A nanobody against a heavy-metal-associated domain

The starting design is a nanobody that lays all three CDR loops across a helix, a strand and the adjoining loop of its target, a heavy-metal-associated domain-containing protein from a Flavobacteriales bacterium. Every structure and binding outcome here is computed, not measured.

Target: MKFIVKTTLILGFLVFSKISYAQEFSSREKLSTDLDKVEVIFKEIKDVKTAELIISSLKEIEGVKEVEIFYPHKTHAFLWIHPSVQTKTILDKLKVINIELEPKSLKN

Starting nanobody: QVQLVESGGGLVQAGGSLRLACIASGRTISDYAMAWFRQAPGKEREFVAAIRKFPEETYYGESVKGRFTISRDNAKNTVYLQMNRLKPEDTAVYFCAAAFNLNPGGITPENIHFWGQGTQVTVSS

Here is the predicted structure of the unmutated complex.
């Protein structure tokens, strides 16, 4: 009885920690009922092809209306997204294409 | 990468009109801010017109404001420059241009990542 309860609590804490550790953007501004503006900073955009890949990949996400990149002068971008778009969905897409954000783009 | 090809240039009488087209390939123009620049012999490239991708806004050089209109047709992957009431001073090679962003710092050649080959526009007196 005690052994089973301890094992369940440990697994519950791990799952809960993962859920409560969900990332959110540091800069997500509501502009209207159907539009948010997010500023992100990429660790690196190494060339024009990478900038193009970021734009096309993120625009595949339903609810991402536009991606504005300032390459090569800056590594930041604006994402123009519907409020229903989850931060995780964007991060998962970036992971697939091996693109990392600066830690300051996300809340701790 | 996006490739840009201009067309519609030629010889026209002063007061006439021309419509330039810039057909893009390799990428969709909806991924870029699009612009027209021009260069007369012995002069620097001069900003003519631009259209942002989002929000969609247009900008014009002072010398063409009210006479020229930039537009885009994403379905045809084409940007247009409608040029009305042409003057001899409009004589130049016109370049289609694409950038990820036209701001900040203004609309300058340094912000342009992709250029077309250019099309000649000659306006006779």
């Amino acid at each position: 009885m005690k052994f089973i309860v301890k094992t369940t609590l440990i697994l519950g804490f791990l799952v809960f920690s993962k859920i409560s550790y969900a990332q959110e953007f540091s800069s997500r501004e509501k502009l209207s009922t159907d539009l948010d503006k997010v500023e992100v900073i990429f660790k690196e955009i190494k060339d024009v092809k990478t900038a193009e890949l970021i734009i096309s990949s993120l625009k595949e996400i339903e609810g991402v209306k536009e991606v504005e990149i300032f390459y090569p002068h800056k590594t930041h971008a604006f994402l123009w997204i519907h409020p229903s778009v989850q931060t995780k969905t964007i991060l998962d897409k970036l992971k697939v294409i091996n693109i990392e954000l600066e830690p300051k783009s996300l809340k701790n | 990468q996006v490739q840009l090809v201009e067309s519609g240039g030629g010889l026209v009488q002063a007061g006439g009109s021309l419509r330039l087209a810039c057909i893009a390939s390799g990428r969709t123009i909806s991924d870029y801010a699009m612009a027209w620049f021009r260069q007369a012999p012995g002069k620097e490239r001069e900003f003519v017109a631009a259209i942002r991708k989002f929000p969609e806004e247009t900008y014009y050089g002072e010398s063409v404001k009210g006479r020229f209109t930039i537009s885009r047709d994403n379905a045809k992957n084409t940007v247009y420059l409608q040029m009305n009431r042409l003057k001899p001073e409009d004589t130049a090679v016109y370049f289609c241009a694409a950038a990820f962003n036209l701001n900040p710092g203004g609309i300058t050649p340094e912000n342009i990542h992709f250029w077309g080959q250019g099309t000649q526009v000659t306006v006779s007196s």

Numbering is sequential along each chain, not an antibody scheme. CDR1 sits on the helix, where R27 and Y32 meet target E52 and D31 pairs with target K59. In CDR2, R52 and K53 form salt bridges with target E68 and E66, while F54 rests against target L35, E66 and W80. CDR3 puts F100 between the helix and target I69 and Y71, and N101, N111, H113 and F114 add contacts around it. Each round mutates the parent sequence, the best nanobody so far.

With K53->Y/P104->W/F114->K in place, the target is predicted to be engaged far worse than by the parent sequence, and no reliable pose emerges. Tyrosine cannot keep K53's salt bridge to target E66, and lysine puts a charge where F114 covered target V48. P104 had no stable contact, though replacing a proline could reshape CDR3.

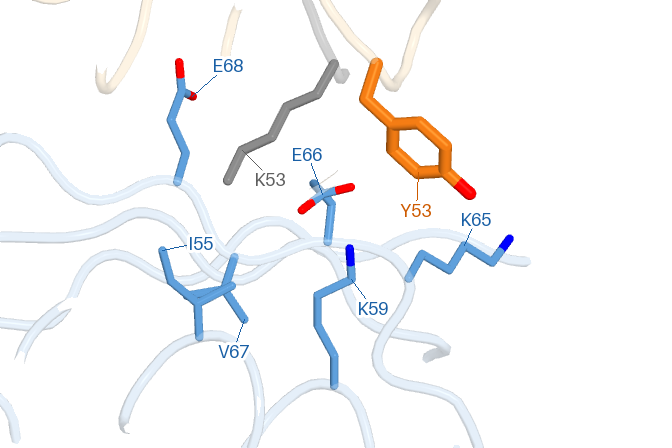
K53->Y, overlaid on the earlier pose near target E66 and V67, with the old side chain gray, the new one orange and target residues blue. In every panel, a dashed line is a polar contact in that particular model; the text follows the consensus of the predictions, so the two can differ.

Due to R52->S/N101->D/F114->L, the modelled interaction is severely undermined, leaving the nanobody without a convincing placement. Binder R52 and N101 both held target E68. Serine removes the positive partner and aspartate brings a negative one, so attraction probably becomes repulsion. Leucine also offers target V48 less surface than F114 did.

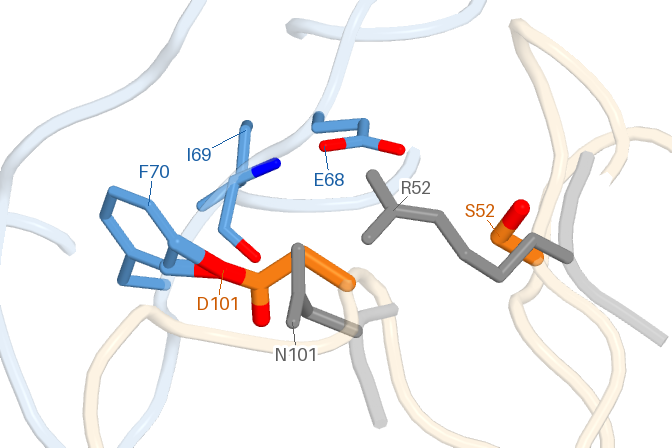
N101->D and R52->S beside target E68, I69 and F70.

Binding strength for the R27->A/F54->Q variant is predicted to be much lower than for the parent sequence, and its pose is uncertain. Alanine gives up the salt bridge to target E52, while glutamine puts a polar amide where a ring packed against target L35 and W80. Either loss could matter.

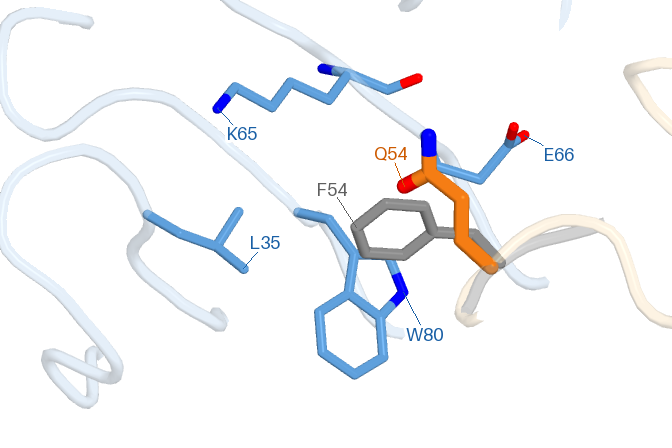
F54->Q, overlaid on the earlier pose, with target L35, E66 and W80.

According to the structural model, R27->N/S30->D/F54->R sharply decreases binding, with no trustworthy pose. The salt bridge from R27 to target E52 goes again, and aspartate adds negative charge where S30's backbone bonded to target K59. Arginine seems a poor substitute for F54 against the hydrophobic target L35 and W80.

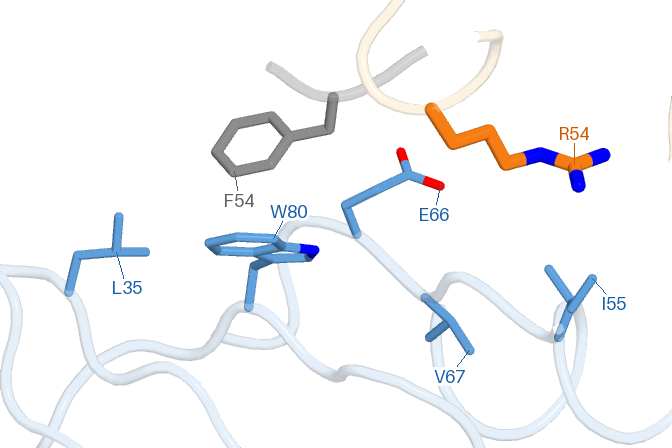
F54->R among target L35, E66 and W80.

With R27->H/D31->Y/E110->N in place, the target is predicted to be engaged better, and this becomes the parent sequence. H27 meets target E52 with a hydrogen bond in place of the salt bridge. Y31 gives up pairing with target K59 but lies along target E52, I55 and S56, where aspartate packed only on I55. Binder position 110 still just grazes target H73. Broader coverage of the helix plausibly outweighs the lost charge pairs, along with S30's lost bond to target K59 and F100's lost contact with target I69.

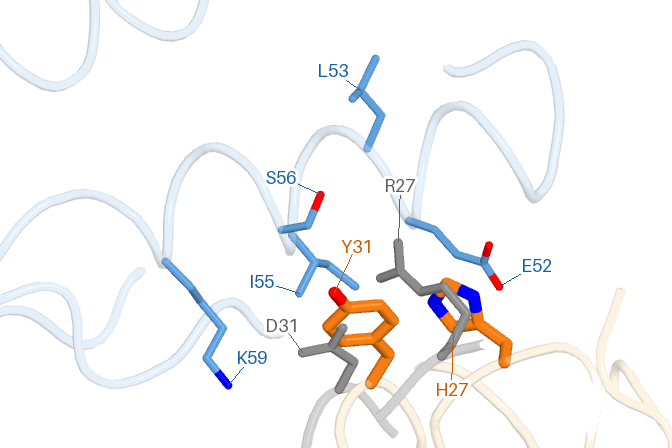
D31->Y and R27->H with target E52, I55, S56 and K59.

Due to Y32->I/F54->Y/F114->L, the predicted interaction is badly weakened and no longer has a well-defined pose. Isoleucine cannot make Y32's hydrogen bond to target E52. The other mutations look conservative, but one adds a hydroxyl near target L35 and W80 and the other removes the ring over target V48.

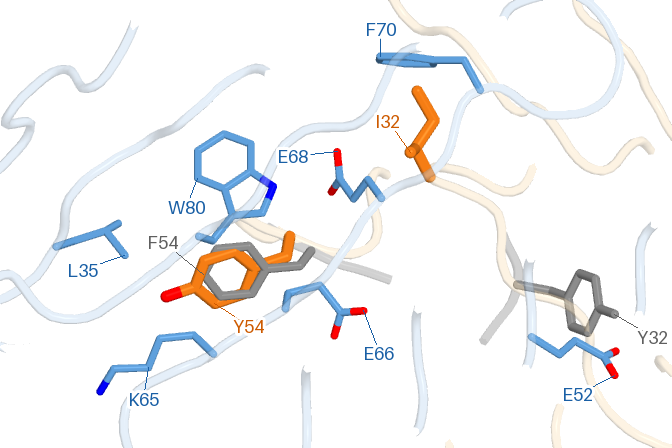
F54->Y and Y32->I with target L35, E52, E66 and W80.

Binding strength for the F100->M/F114->E variant seems lower in the model than for the parent sequence. M100 keeps target A51, E52 and Y71 but loses V48 and I55, suggesting that a flexible chain fills this hollow less well than a ring. E114 lets go of target V48. Binder H113 now touches that valine, but loses target P72 and its bond to the Y71 backbone, and binder N101 loses its hydrogen bond to target E68.

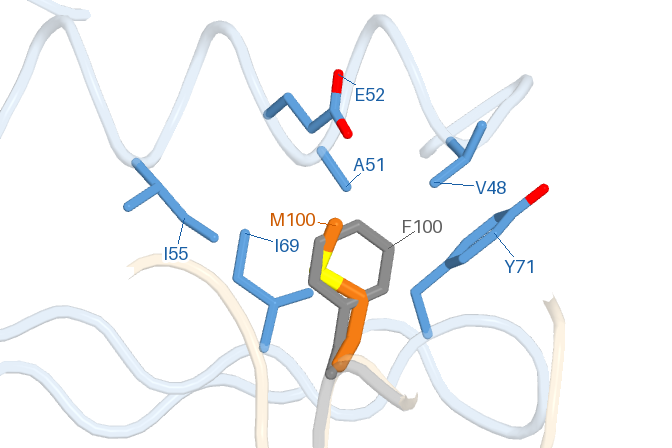
F100->M among target V48, A51, E52, I55 and Y71.

According to the structural model, S30->L/F100->K/F114->H greatly reduces binding, and the nanobody finds no dependable position. S30 only brushed target E66, so the other sites are likelier culprits. Lysine brings a charge into F100's largely hydrophobic hollow, and histidine is a more polar cover for target V48.

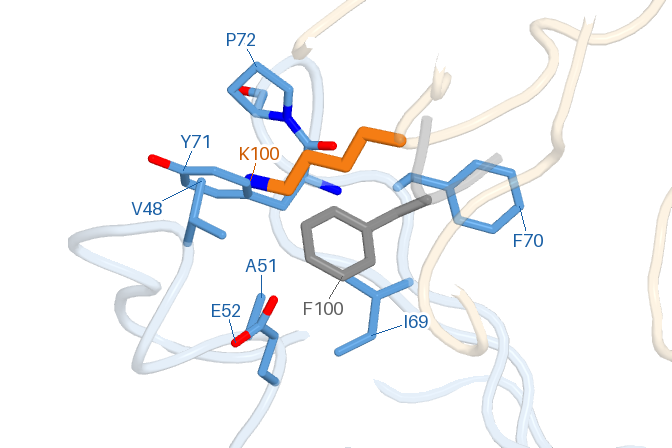
F100->K, overlaid on the earlier pose, with target V48, A51, E52 and Y71.

With Y32->A/N111->Q in place, predicted engagement is far poorer than for the parent sequence, and the pose is unresolved. Alanine removes both the ring and the hydroxyl that Y32 presented to target E52. N111 was barely in contact with target H73, which points toward the tyrosine, though the two are not separated here.

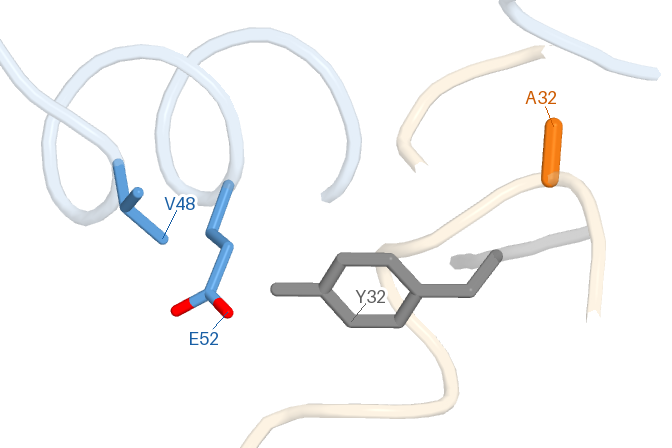
Y32->A, overlaid on the earlier pose, near target V48 and E52.

Due to H27->N/Y31->Q/H113->L, the modelled interaction is strongly reinforced, and this variant is the new parent sequence. N27 keeps the hydrogen bond to target E52 with less packing. Q31 loses target S56 but still lies on E52 and I55 and adds a bond to the E52 backbone. L113 gives up a bond to the target Y71 backbone while still packing against Y71 and P72, nonpolar surfaces that may suit leucine better. These modest exchanges do not fully explain so large a gain.

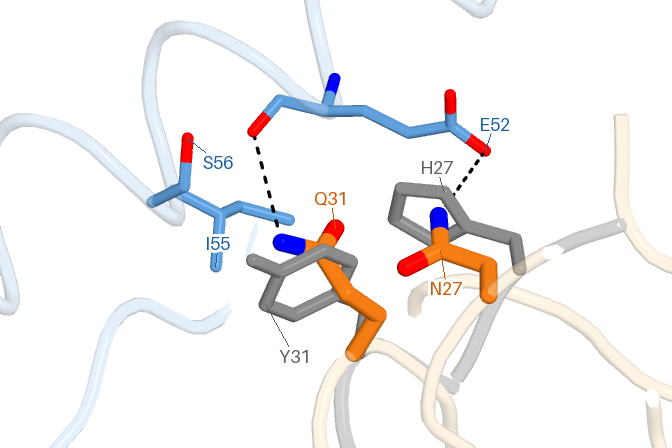
Y31->Q and H27->N beside target E52, I55 and S56.

Binding strength for the S30->I/Q31->I/N110->Q variant is computed to be far below that of the parent sequence. The pose shifts: I30 now packs on target E52, I31 has no lasting contact, and Q110 rests on target H73 without the earlier backbone hydrogen bond. Binder Y32 leaves its bond with target E52 for target V67 and E68, and L113 loses target P72. Binder K53 loses its bond to the target V67 backbone and approaches the like-charged target K59. Adjacent branched side chains may simply fit poorly against the helix.

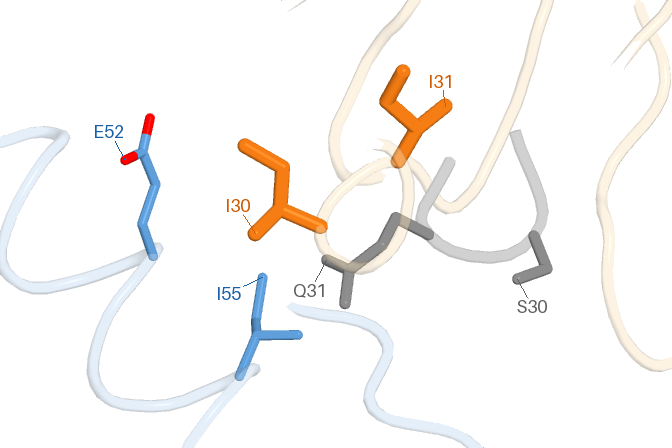
S30->I and Q31->I, with the old binder overlaid on the new pose, near target E52 and I55.

According to the structural model, K53->Y/F54->Y/N111->T decreases binding steeply, leaving no credible pose. CDR2 loses its charge pair with target E66 and gains a hydroxyl beside target L35 and W80. Threonine may also be too short to keep N111's hydrogen bond to target H73.

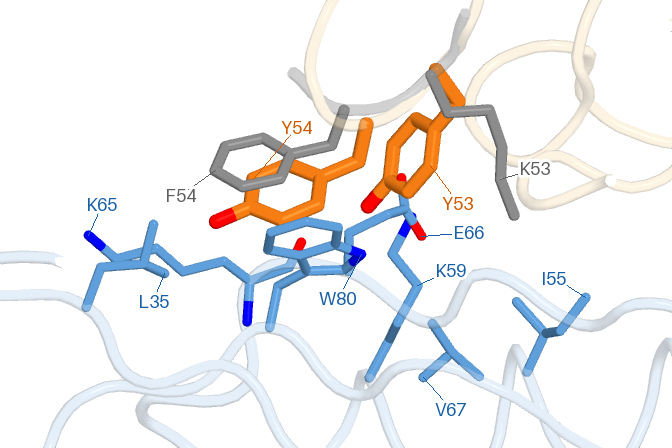
F54->Y and K53->Y, overlaid on the earlier pose, with target L35, E66, V67 and W80.

With F54->V/F100->L in place, the target is expected to be held far less well than by the parent sequence, and the model settles on no clear pose. Both sites remain hydrophobic but lose their rings, one against target W80 and the other between target I55 and Y71. Hydrophobicity alone appears insufficient at one or both.

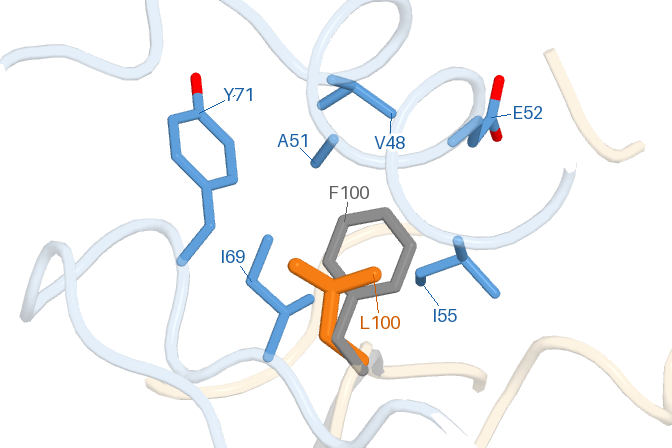
F100->L, overlaid on the earlier pose, among target V48, I55, I69 and Y71.

Due to F54->M/F100->Y, the computed interaction is heavily undermined, again without a reliable pose. Methionine lacks F54's flat face for target W80. Tyrosine keeps the ring at binder position 100, but its hydroxyl may be hard to accommodate near target A51, I55 and I69.

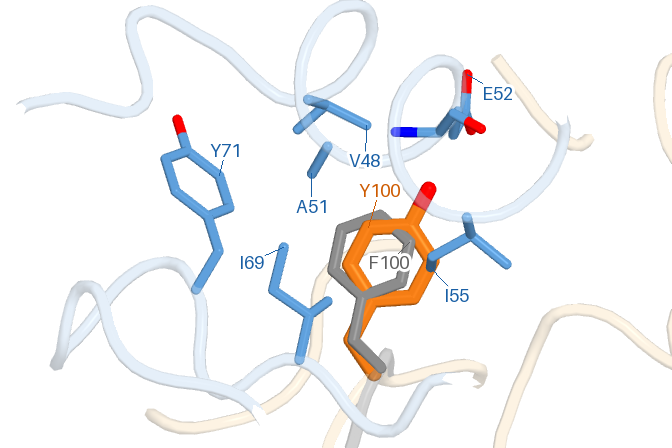
F100->Y, overlaid on the earlier pose, among target A51, I55, I69 and Y71.

Binding strength for the Q31->Y/L113->I variant is predicted to be higher, and it takes over as the parent sequence. Y31 trades the bond to the target E52 backbone for renewed packing on target S56, and binder Y32 regains its packing on E52. I113 keeps target Y71 and P72 and also reaches V48. Both mutations broaden the contact, so either may be responsible. The return of tyrosine suggests that the earlier large gain need not have come from glutamine.

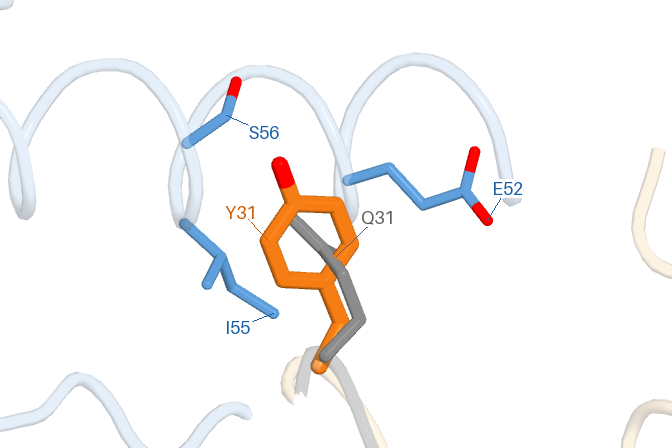
Q31->Y against target E52, I55 and S56.

According to the structural model, Y31->G/F54->I/F100->L cuts binding drastically, and no pose can be trusted. Each CDR loses an aromatic contact. Glycine leaves nothing to lie along target E52, I55 and S56, isoleucine replaces the ring against target K65, E66 and W80, and leucine probably underfills the hollow beside target Y71.

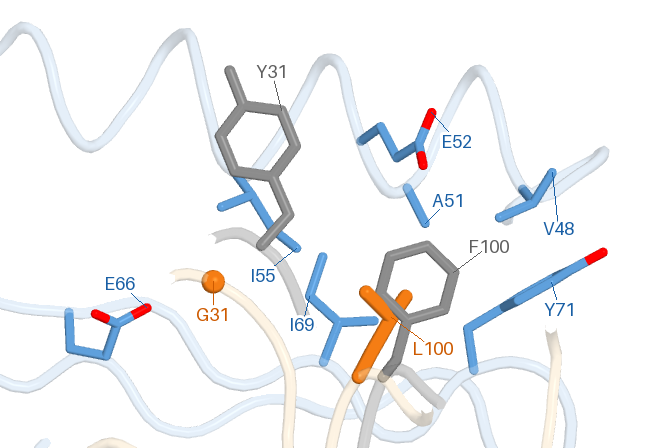
F100->L and Y31->G with target V48, E52, I55 and Y71.

With S30->R/K53->H/N101->I in place, modelled engagement is far worse than for the parent sequence. R30 finds no steady partner. H53 still packs on and hydrogen-bonds to target E66, but the salt bridge and the bond to the target V67 backbone are gone. I101 packs on target E68 and F70 but cannot hydrogen-bond to the glutamate. Binder F100 regains target I69 while Y31 loses target E52. Extra packing apparently fails to replace the polar contacts along the strand.

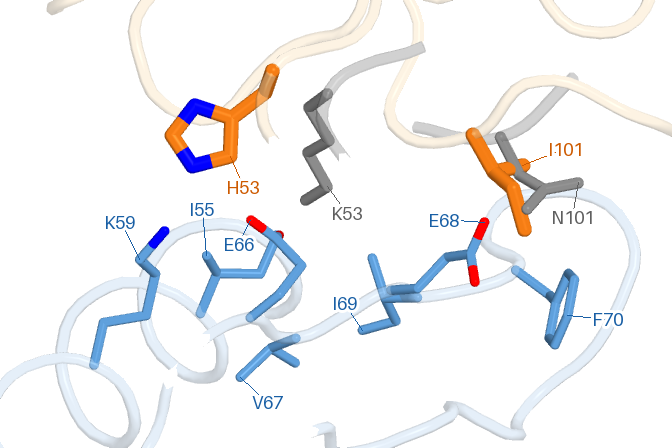
K53->H and N101->I with target E66, V67, E68 and F70.

The best design is therefore the one produced by Q31->Y/L113->I. It differs from the start by R27->N/D31->Y/E110->N/H113->I and is predicted to bind far better, with a confidently modelled interface.

Final nanobody: QVQLVESGGGLVQAGGSLRLACIASGNTISYYAMAWFRQAPGKEREFVAAIRKFPEETYYGESVKGRFTISRDNAKNTVYLQMNRLKPEDTAVYFCAAAFNLNPGGITPNNIIFWGQGTQVTVSS

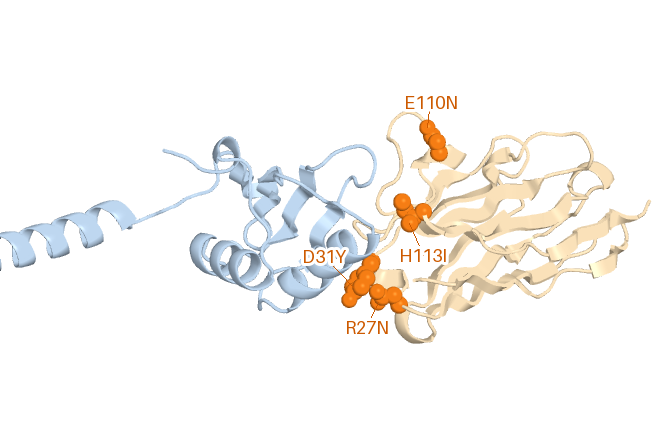
The final complex, with the target pale blue, the binder pale orange and the side chains that differ from the start as orange spheres.

Since mutations always came in groups, what this target wants is inferred from patterns. The predictions favor phenylalanine at binder position 100, between the helix and target Y71, at 54, against target W80, and at 114, over target V48. Every variant replacing one of them fared worse. Along the strand, they favor positive side chains at binder 52 and 53 for target E68 and E66, with N101 as a further hydrogen-bonding partner for E68.

On the helix, the predictions favor Y32 and a neutral hydrogen-bonding residue at binder 27, both meeting target E52, and a side chain at 31 that lies along target E52 and I55, as tyrosine and glutamine do. At the target loop, they favor isoleucine or leucine at binder 113 against Y71 and P72, with asparagines at 110 and 111 bonding to H73. They argue against charges in the hydrophobic contacts, an acid facing target E68, branched residues together at binder 30 and 31, and trading the strand's polar bonds for packing alone.